Researcher: The target is a cytoplasmic protein from Hyphomicrobiales: MNRQELERAQSHSVHNRAELETSRRCGCFHCESVFTASAVLHWTDRSRVQGEWTALCPSCGIDSVIGDAAGFGMSPVFLREMKDRWFGSGRA

The starting nanobody, numbered sequentially along its chain, is: QVQLQESGGGLVQPGGSLRLSCAASGFTFSEYAMSWVRQAPGEGREWVSTIAVDDGKIYYADSVKGRFTIARDNVKNTLYLLMDSLKSDDTAVYYCARLASIGRLGDYWGQGTQVTVSS

Predicted structure:
């Protein structure tokens, strides 16, 4: 993915409760796990309206969750490219 | 302004214990998930632990499970990390982070507190 695509994808990891509720598959670009939207049970940034809450990954608890309703497939390549861009070389 | 201030770091021998604190201000602490993140010299940042907002769901990195305990006090607006059975690999600057946006382990960070485990 190019820089603009990576940034667009990241914008779907915030304020995303409403979008995740319409997603079939979600992925975390910190720990690279894939799960269904129903596995997302915890939220942050709750000063906002409920549909704009931000998901926490059910595996690592980081706010790095994207749902496939955003228009991105939850492939290993996608999650790894996002991890490399936003968290570095995948070693952290 | 959002402020996070870590404290409680120090020099300790292997097998020792430390308790880190993070004082939070400038936001409604109880509405945010919080994390501890560490950075060893010459390395990238490593996620350590997260505590969620609701039931206080707690997550640990595999490297610290069973040795570290995260806690929060929403009355005192303070995040804690109790570290037991410390190893040399735990030597790092420890930061507390507020989880709100931007997938870089939080949107606000403290200044960090140094933990050094040395014999």
């Amino acid at each position: 993915m190019n820089r603009q695509e990576l940034e667009r994808a990241q914008s779907h990891s915030v304020h995303n409760r409403a979008e995740l509720e319409t997603s079939r598959r979600c992925g975390c670009f910190h720990c690279e796990s894939v799960f269904t939207a129903s596995a997302v049970l915890h939220w942050t940034d709750r000063s906002r309206v409920q549909g704009e809450w931000t998901a926490l990954c059910p595996s690592c608890g980081i706010d790095s969750v994207i749902g496939d309703a955003a228009g991105f497939g939850m492939s290993p390549v996608f999650l790894r490219e996002m991890k490399d861009r936003w968290f570095g070389s995948g070693r952290a | 302004q959002v402020q996070l201030q870590e404290s409680g770091g120090g020099l300790v021998q292997p097998g020792g214990s430390l308790r880190l604190s993070c004082a939070a201000s400038g936001f409604t602490f109880s509405e945010y998930a919080m994390s501890w993140v560490r950075q060893a010299p010459g390395e990238g940042r490593e996620w350590v632990s997260t505590i969620a907002v609701d039931d206080g769901k707690i997550y640990y990195a595999d490297s610290v499970k069973g040795r570290f305990t995260i806690a929060r006090d929403n009355v005192k607006n303070t995040l804690y990390l109790l570290m037991d059975s410390l190893k040399s690999d735990d030597t790092a600057v420890y930061y507390c982070a507020r989880l709100a946006s931007i997938g870089r382990l939080g949107d606000y960070w403290g200044q960090g507190t140094q933990v050094t485990v040395s014999s």

Modeller: All structures here are computed, so every binding effect is a prediction rather than a measurement.

Researcher: Does changing the binder's threonine 50 to valine and leucine 99 to glycine weaken binding?

Modeller: Yes, predicted binding is far weaker. Thr50 in CDR2 rests against target Gly61, while Leu99 in CDR3 meets target Ile62 and Asp63. The variant has no reliable pose, and neither swap can be blamed alone.

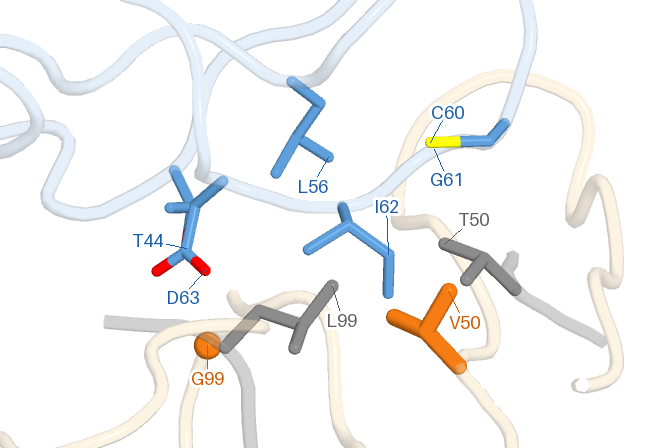
Threonine 50 to valine and leucine 99 to glycine near target Gly61 to Asp63, with old side chains gray, new ones orange and target residues blue. The close-ups each come from a single predicted structure, whose polar contacts are dashed; the discussion ignores those that don't recur across predictions.

Researcher: Does alanine 33 to valine outperform the start?

Modeller: No, it is predicted to do far worse, with no convincing placement. Ala33 in CDR1 touches target Leu56 and hydrogen-bonds through its backbone to target Thr44, probably leaving little room for branching.

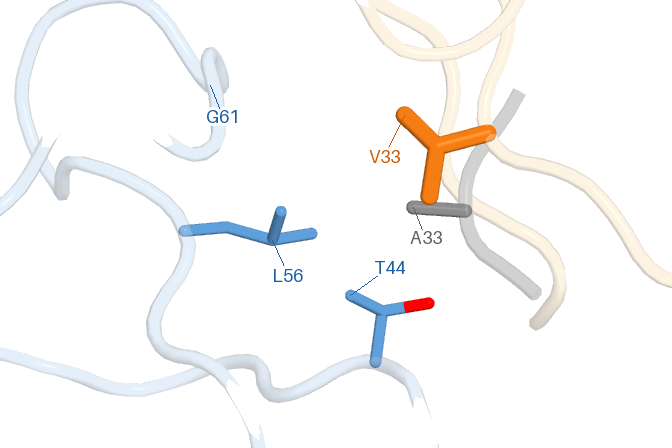
Alanine 33 to valine near target Thr44 and Leu56.

Researcher: How would you categorise glutamate 31 to aspartate with arginine 104 to tyrosine?

Modeller: Strongly affinity-enhancing in the prediction, making this the best design so far. Asp31 in CDR1 keeps the backbone bonds to target Asp45 and Arg46. In CDR3, Arg104 has no stable partner, whereas Tyr104 hydrogen-bonds to target His30 and lies against target Ile62 and Phe87. That aromatic packing may help, but the swaps are not separated.

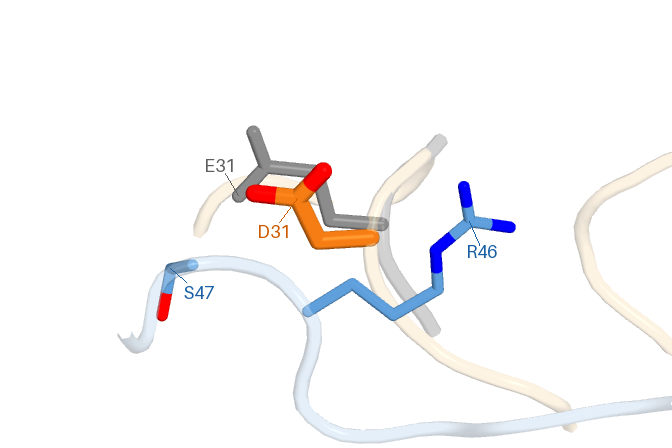
Glutamate 31 to aspartate near target Arg46 and Ser47.

Researcher: What is the expected effect of alanine 33 to glycine, aspartate 54 to glutamate and leucine 105 to lysine?

Modeller: Binding is expected to fall sharply, and the pose is uncertain. The swaps trim Ala33, lengthen the CDR2 acid paired with target Arg46, and put a charge where Leu105 meets target Trp86 and Phe87. Any could be responsible.

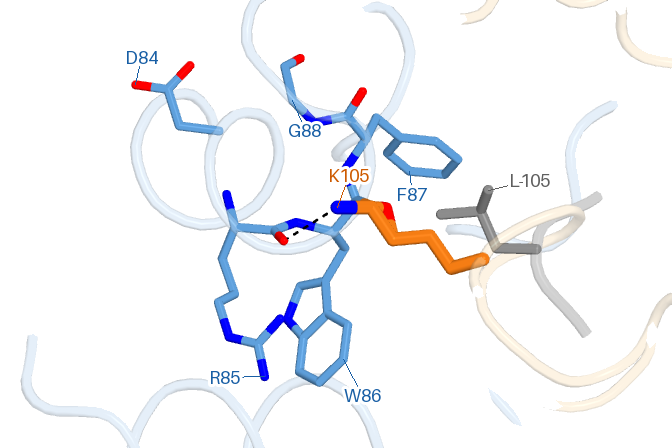
Leucine 105 to lysine near target Trp86 and Phe87.

Researcher: Is the binder weaker with aspartate 55 to proline, leucine 99 to isoleucine and glycine 103 to alanine?

Modeller: Yes, far weaker as modelled. Pro55 loses a marginal touch on target His42, Ile99 the backbone bond to target Thr44, and Ala103 the one to target Asp63. These more constrained residues may distort the loops.

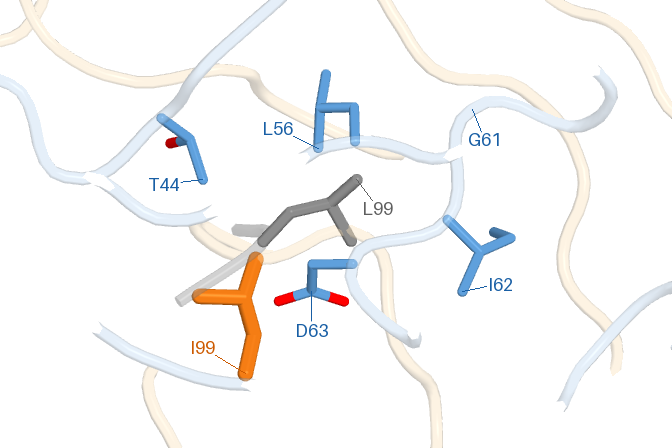
Leucine 99 to isoleucine near target Thr44 and Asp63.

Researcher: Does combining valine 53 to asparagine, aspartate 54 to tyrosine and serine 101 to isoleucine beat the best design so far?

Modeller: No, its predicted binding is much poorer. Ile101 keeps the backbone bond to target Asp63, but CDR2 loses both its packing and its salt bridge with target Arg46, a plausible cause.

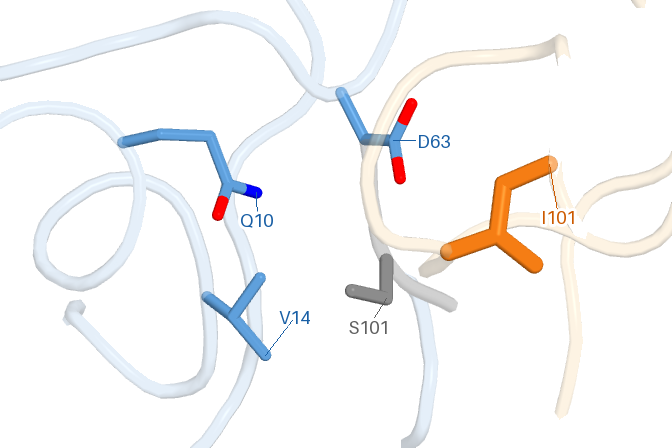
Serine 101 to isoleucine near target Gln10, Val14 and Asp63.

Researcher: How does valine 53 to glutamine rate?

Modeller: Affinity-reducing, by prediction. Gln53 still lies against target Arg46 and adds a hydrogen bond to the backbone of target Trp43, while binder Ile102 loses contact with target Gln10. The new bond may not repay the cost of confining a longer polar side chain.

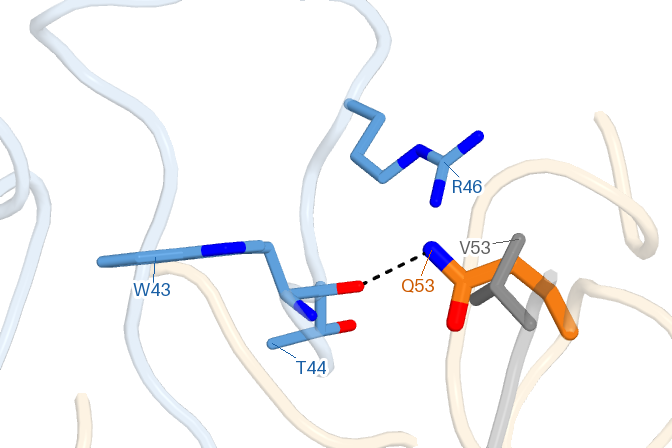
Valine 53 to glutamine near target Trp43 and Arg46.

Researcher: What should tyrosine 32 to leucine with aspartate 55 to leucine do?

Modeller: They are expected to diminish binding greatly, leaving no dependable pose. Tyr32 in CDR1 packs against target Asp45 and hydrogen-bonds to it, a bond leucine's side chain cannot make. Binder Asp55 only grazes target His42, though its swap may contribute.

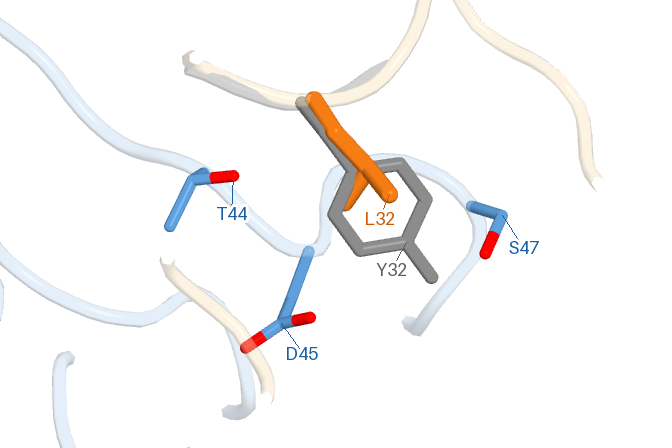
Tyrosine 32 to leucine near target Asp45 and Ser47.

Researcher: Does isoleucine 102 to glycine make a weaker binder?

Modeller: Predicted binding is stronger, in fact, and this becomes the best design so far. Ile102 leans on target Gln10 and Trp86, whereas Gly102 makes backbone hydrogen bonds to target Gln10 and Asp63. Binder Ser101 also gains one to that glutamine. Removing the side chain apparently lets the CDR3 backbone approach these polar groups. Further along the loop, binder Tyr104 trades target Phe87 for Trp86, and binder Leu105 reaches target Ile62.

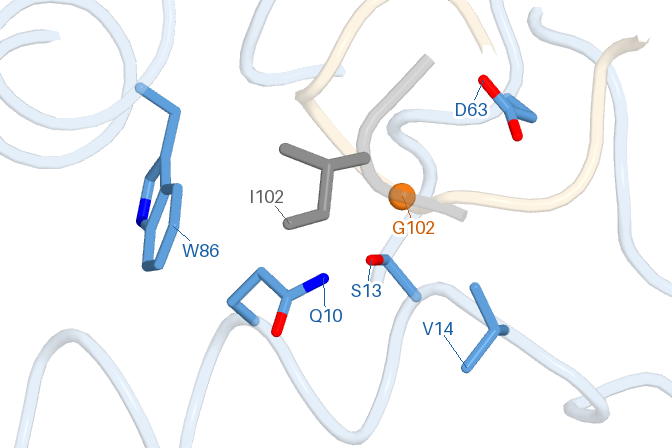
Isoleucine 102 to glycine near target Gln10, Asp63 and Trp86.

Researcher: Does the variant with lysine 57 to valine, isoleucine 58 to threonine and tyrosine 104 to arginine outperform that design?

Modeller: Yes, it is predicted to bind better, and all three swaps are kept. In CDR2, Val57 retains the contact with target His42, which binder Asp54 now touches and hydrogen-bonds to. Position 58 has no lasting contact, and Arg104 only skims the target. Better seating around that histidine may explain the gain.

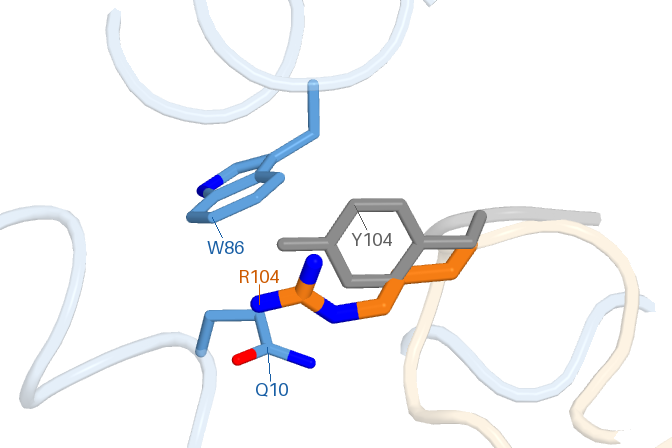
Tyrosine 104 to arginine near target Gln10 and Trp86.

Researcher: How would you class arginine 104 to aspartate?

Modeller: Affinity-neutral, as computed, so arginine stays. Both residues merely brush target Trp86, which may be why reversing the charge matters little.

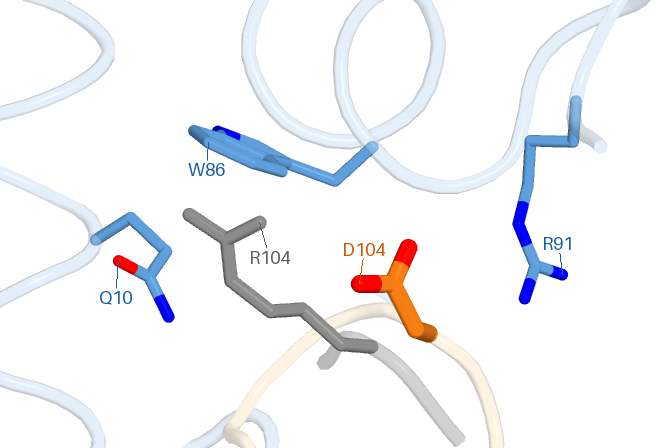
Arginine 104 to aspartate near target Gln10 and Trp86.

Researcher: What is expected from valine 53 to serine with glycine 102 to phenylalanine?

Modeller: A large loss in predicted binding. Ser53 gains hydrogen bonds to target Trp43 and Arg46, but Phe102 loses the backbone bonds to target Gln10, Ser13 and Asp63. The ring probably pushes CDR3 away.

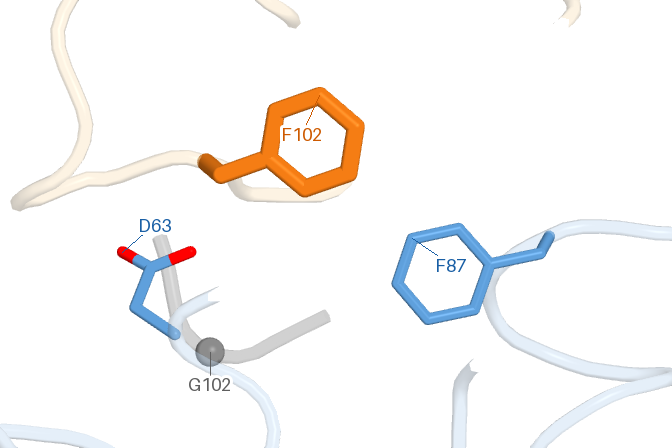
Glycine 102 to phenylalanine near target Asp63 and Phe87, with the old binder laid onto the new pose.

Researcher: Is binding weaker with valine 53 to serine and glycine 102 to leucine?

Modeller: Yes, far weaker in the prediction. The same backbone bonds vanish, as does binder Asp54's salt bridge to target Arg46. Bulk at 102 is again suspect, although both steps share Ser53.

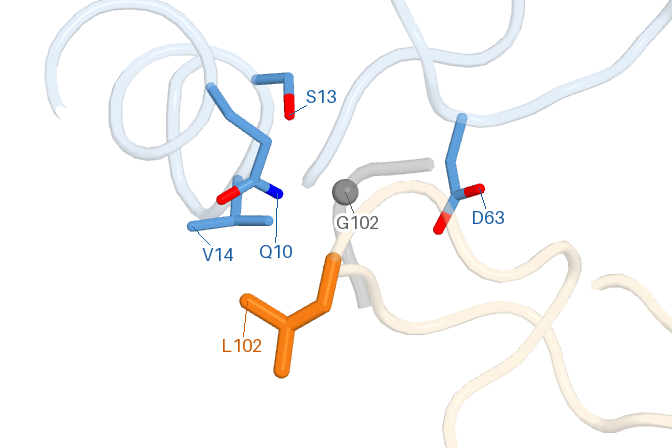
Glycine 102 to leucine near target Gln10, Ser13 and Asp63.

Researcher: Do aspartate 54 to glycine, leucine 99 to glycine and glycine 102 to phenylalanine together beat the best design so far?

Modeller: No, the variant is predicted to underperform badly, with no trustworthy pose. The swaps remove side chains that meet target His42, Arg46 and Asp63 while adding bulk to CDR3, so the cause is unresolved.

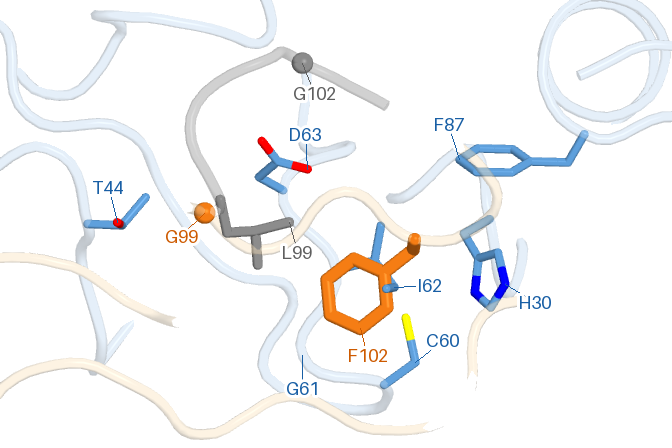
Glycine 102 to phenylalanine and leucine 99 to glycine near target Thr44 and Asp63, with the variant laid onto the earlier design's pose.

Researcher: Which category fits threonine 50 to serine with leucine 99 to arginine?

Modeller: Affinity-reducing, as modelled. Ser50, like threonine, hardly reaches the target. Arg99 keeps the backbone bond to target Thr44 and adds a salt bridge to target Asp63, while binder Asp54 loses packing on target His42. These contacts do not clearly explain the drop.

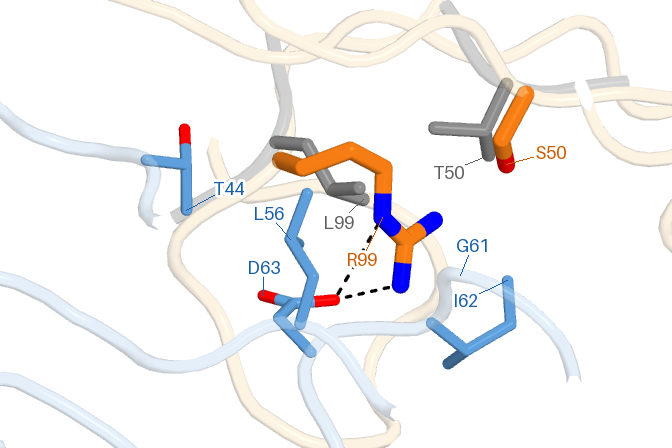
Leucine 99 to arginine and threonine 50 to serine near target Thr44, Ile62 and Asp63.

Researcher: What effect should valine 53 to glycine have?

Modeller: Little change is expected, so valine stays. Packing on target Arg46 fades, but new contacts may compensate, including hydrogen bonds from binder Ser30 to that arginine and from binder Asp55 to target His42.

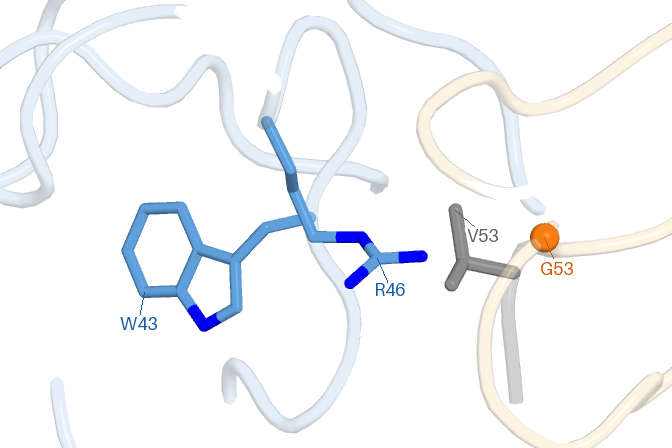
Valine 53 to glycine near target Trp43 and Arg46.

Researcher: Do tyrosine 32 to phenylalanine, serine 101 to asparagine and glycine 103 to arginine weaken binding?

Modeller: No, predicted binding is about equivalent, and they are not kept. Phe32 still rests on target Asp45 without the hydrogen bond, and Asn101 preserves serine's backbone bonds. Arg103 trades bonds to target Asp63 for packing on target Gln10 and Trp86, so gains may offset losses.

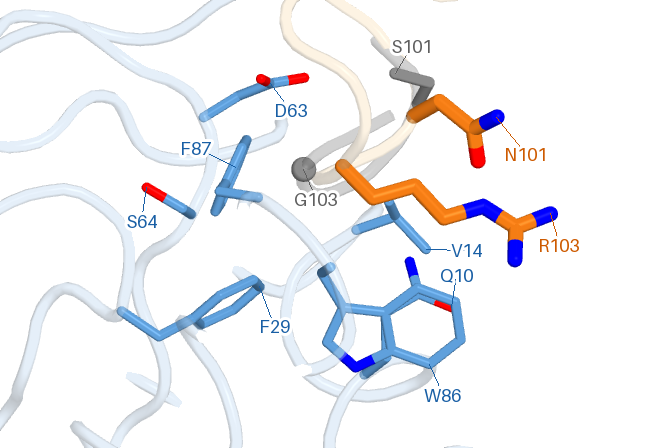
Glycine 103 to arginine and serine 101 to asparagine near target Gln10, Asp63 and Trp86.

Researcher: Which design is best overall?

Modeller: The one carrying Asp31, Val57, Thr58 and Gly102, predicted to bind far better than the start: QVQLQESGGGLVQPGGSLRLSCAASGFTFSDYAMSWVRQAPGEGREWVSTIAVDDGVTYYADSVKGRFTIARDNVKNTLYLLMDSLKSDDTAVYYCARLASGGRLGDYWGQGTQVTVSS

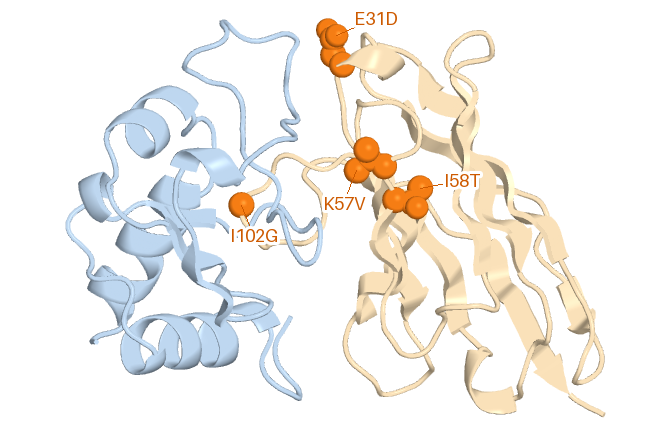
The final complex, with the target pale blue, the binder pale orange and side chains that differ from the start as orange spheres.

Researcher: What does this target want from a binder?

Modeller: The predictions favor a CDR3 whose backbone, from 99 to 103, hydrogen-bonds to target Thr44, Gln10, Ser13 and especially Asp63, with leucine at 99 and glycine at 102. In CDR1 they favor Asp31, an aromatic ring at 32 and alanine at 33, lying along target Thr44 to Ser47. Binder Asp54 supplies a short acid for target His42 and Arg46, while binder Trp47, Val57, Tyr59 and Leu105 provide hydrophobic or aromatic packing.

Binder position 104 tolerates either charge, and 53 accepts valine or glycine. The predictions argue against valine at 33 and glutamine at 53 and, less certainly because those swaps come in combinations, against replacing Leu99 or Asp54. They consistently disfavor bulk at 102.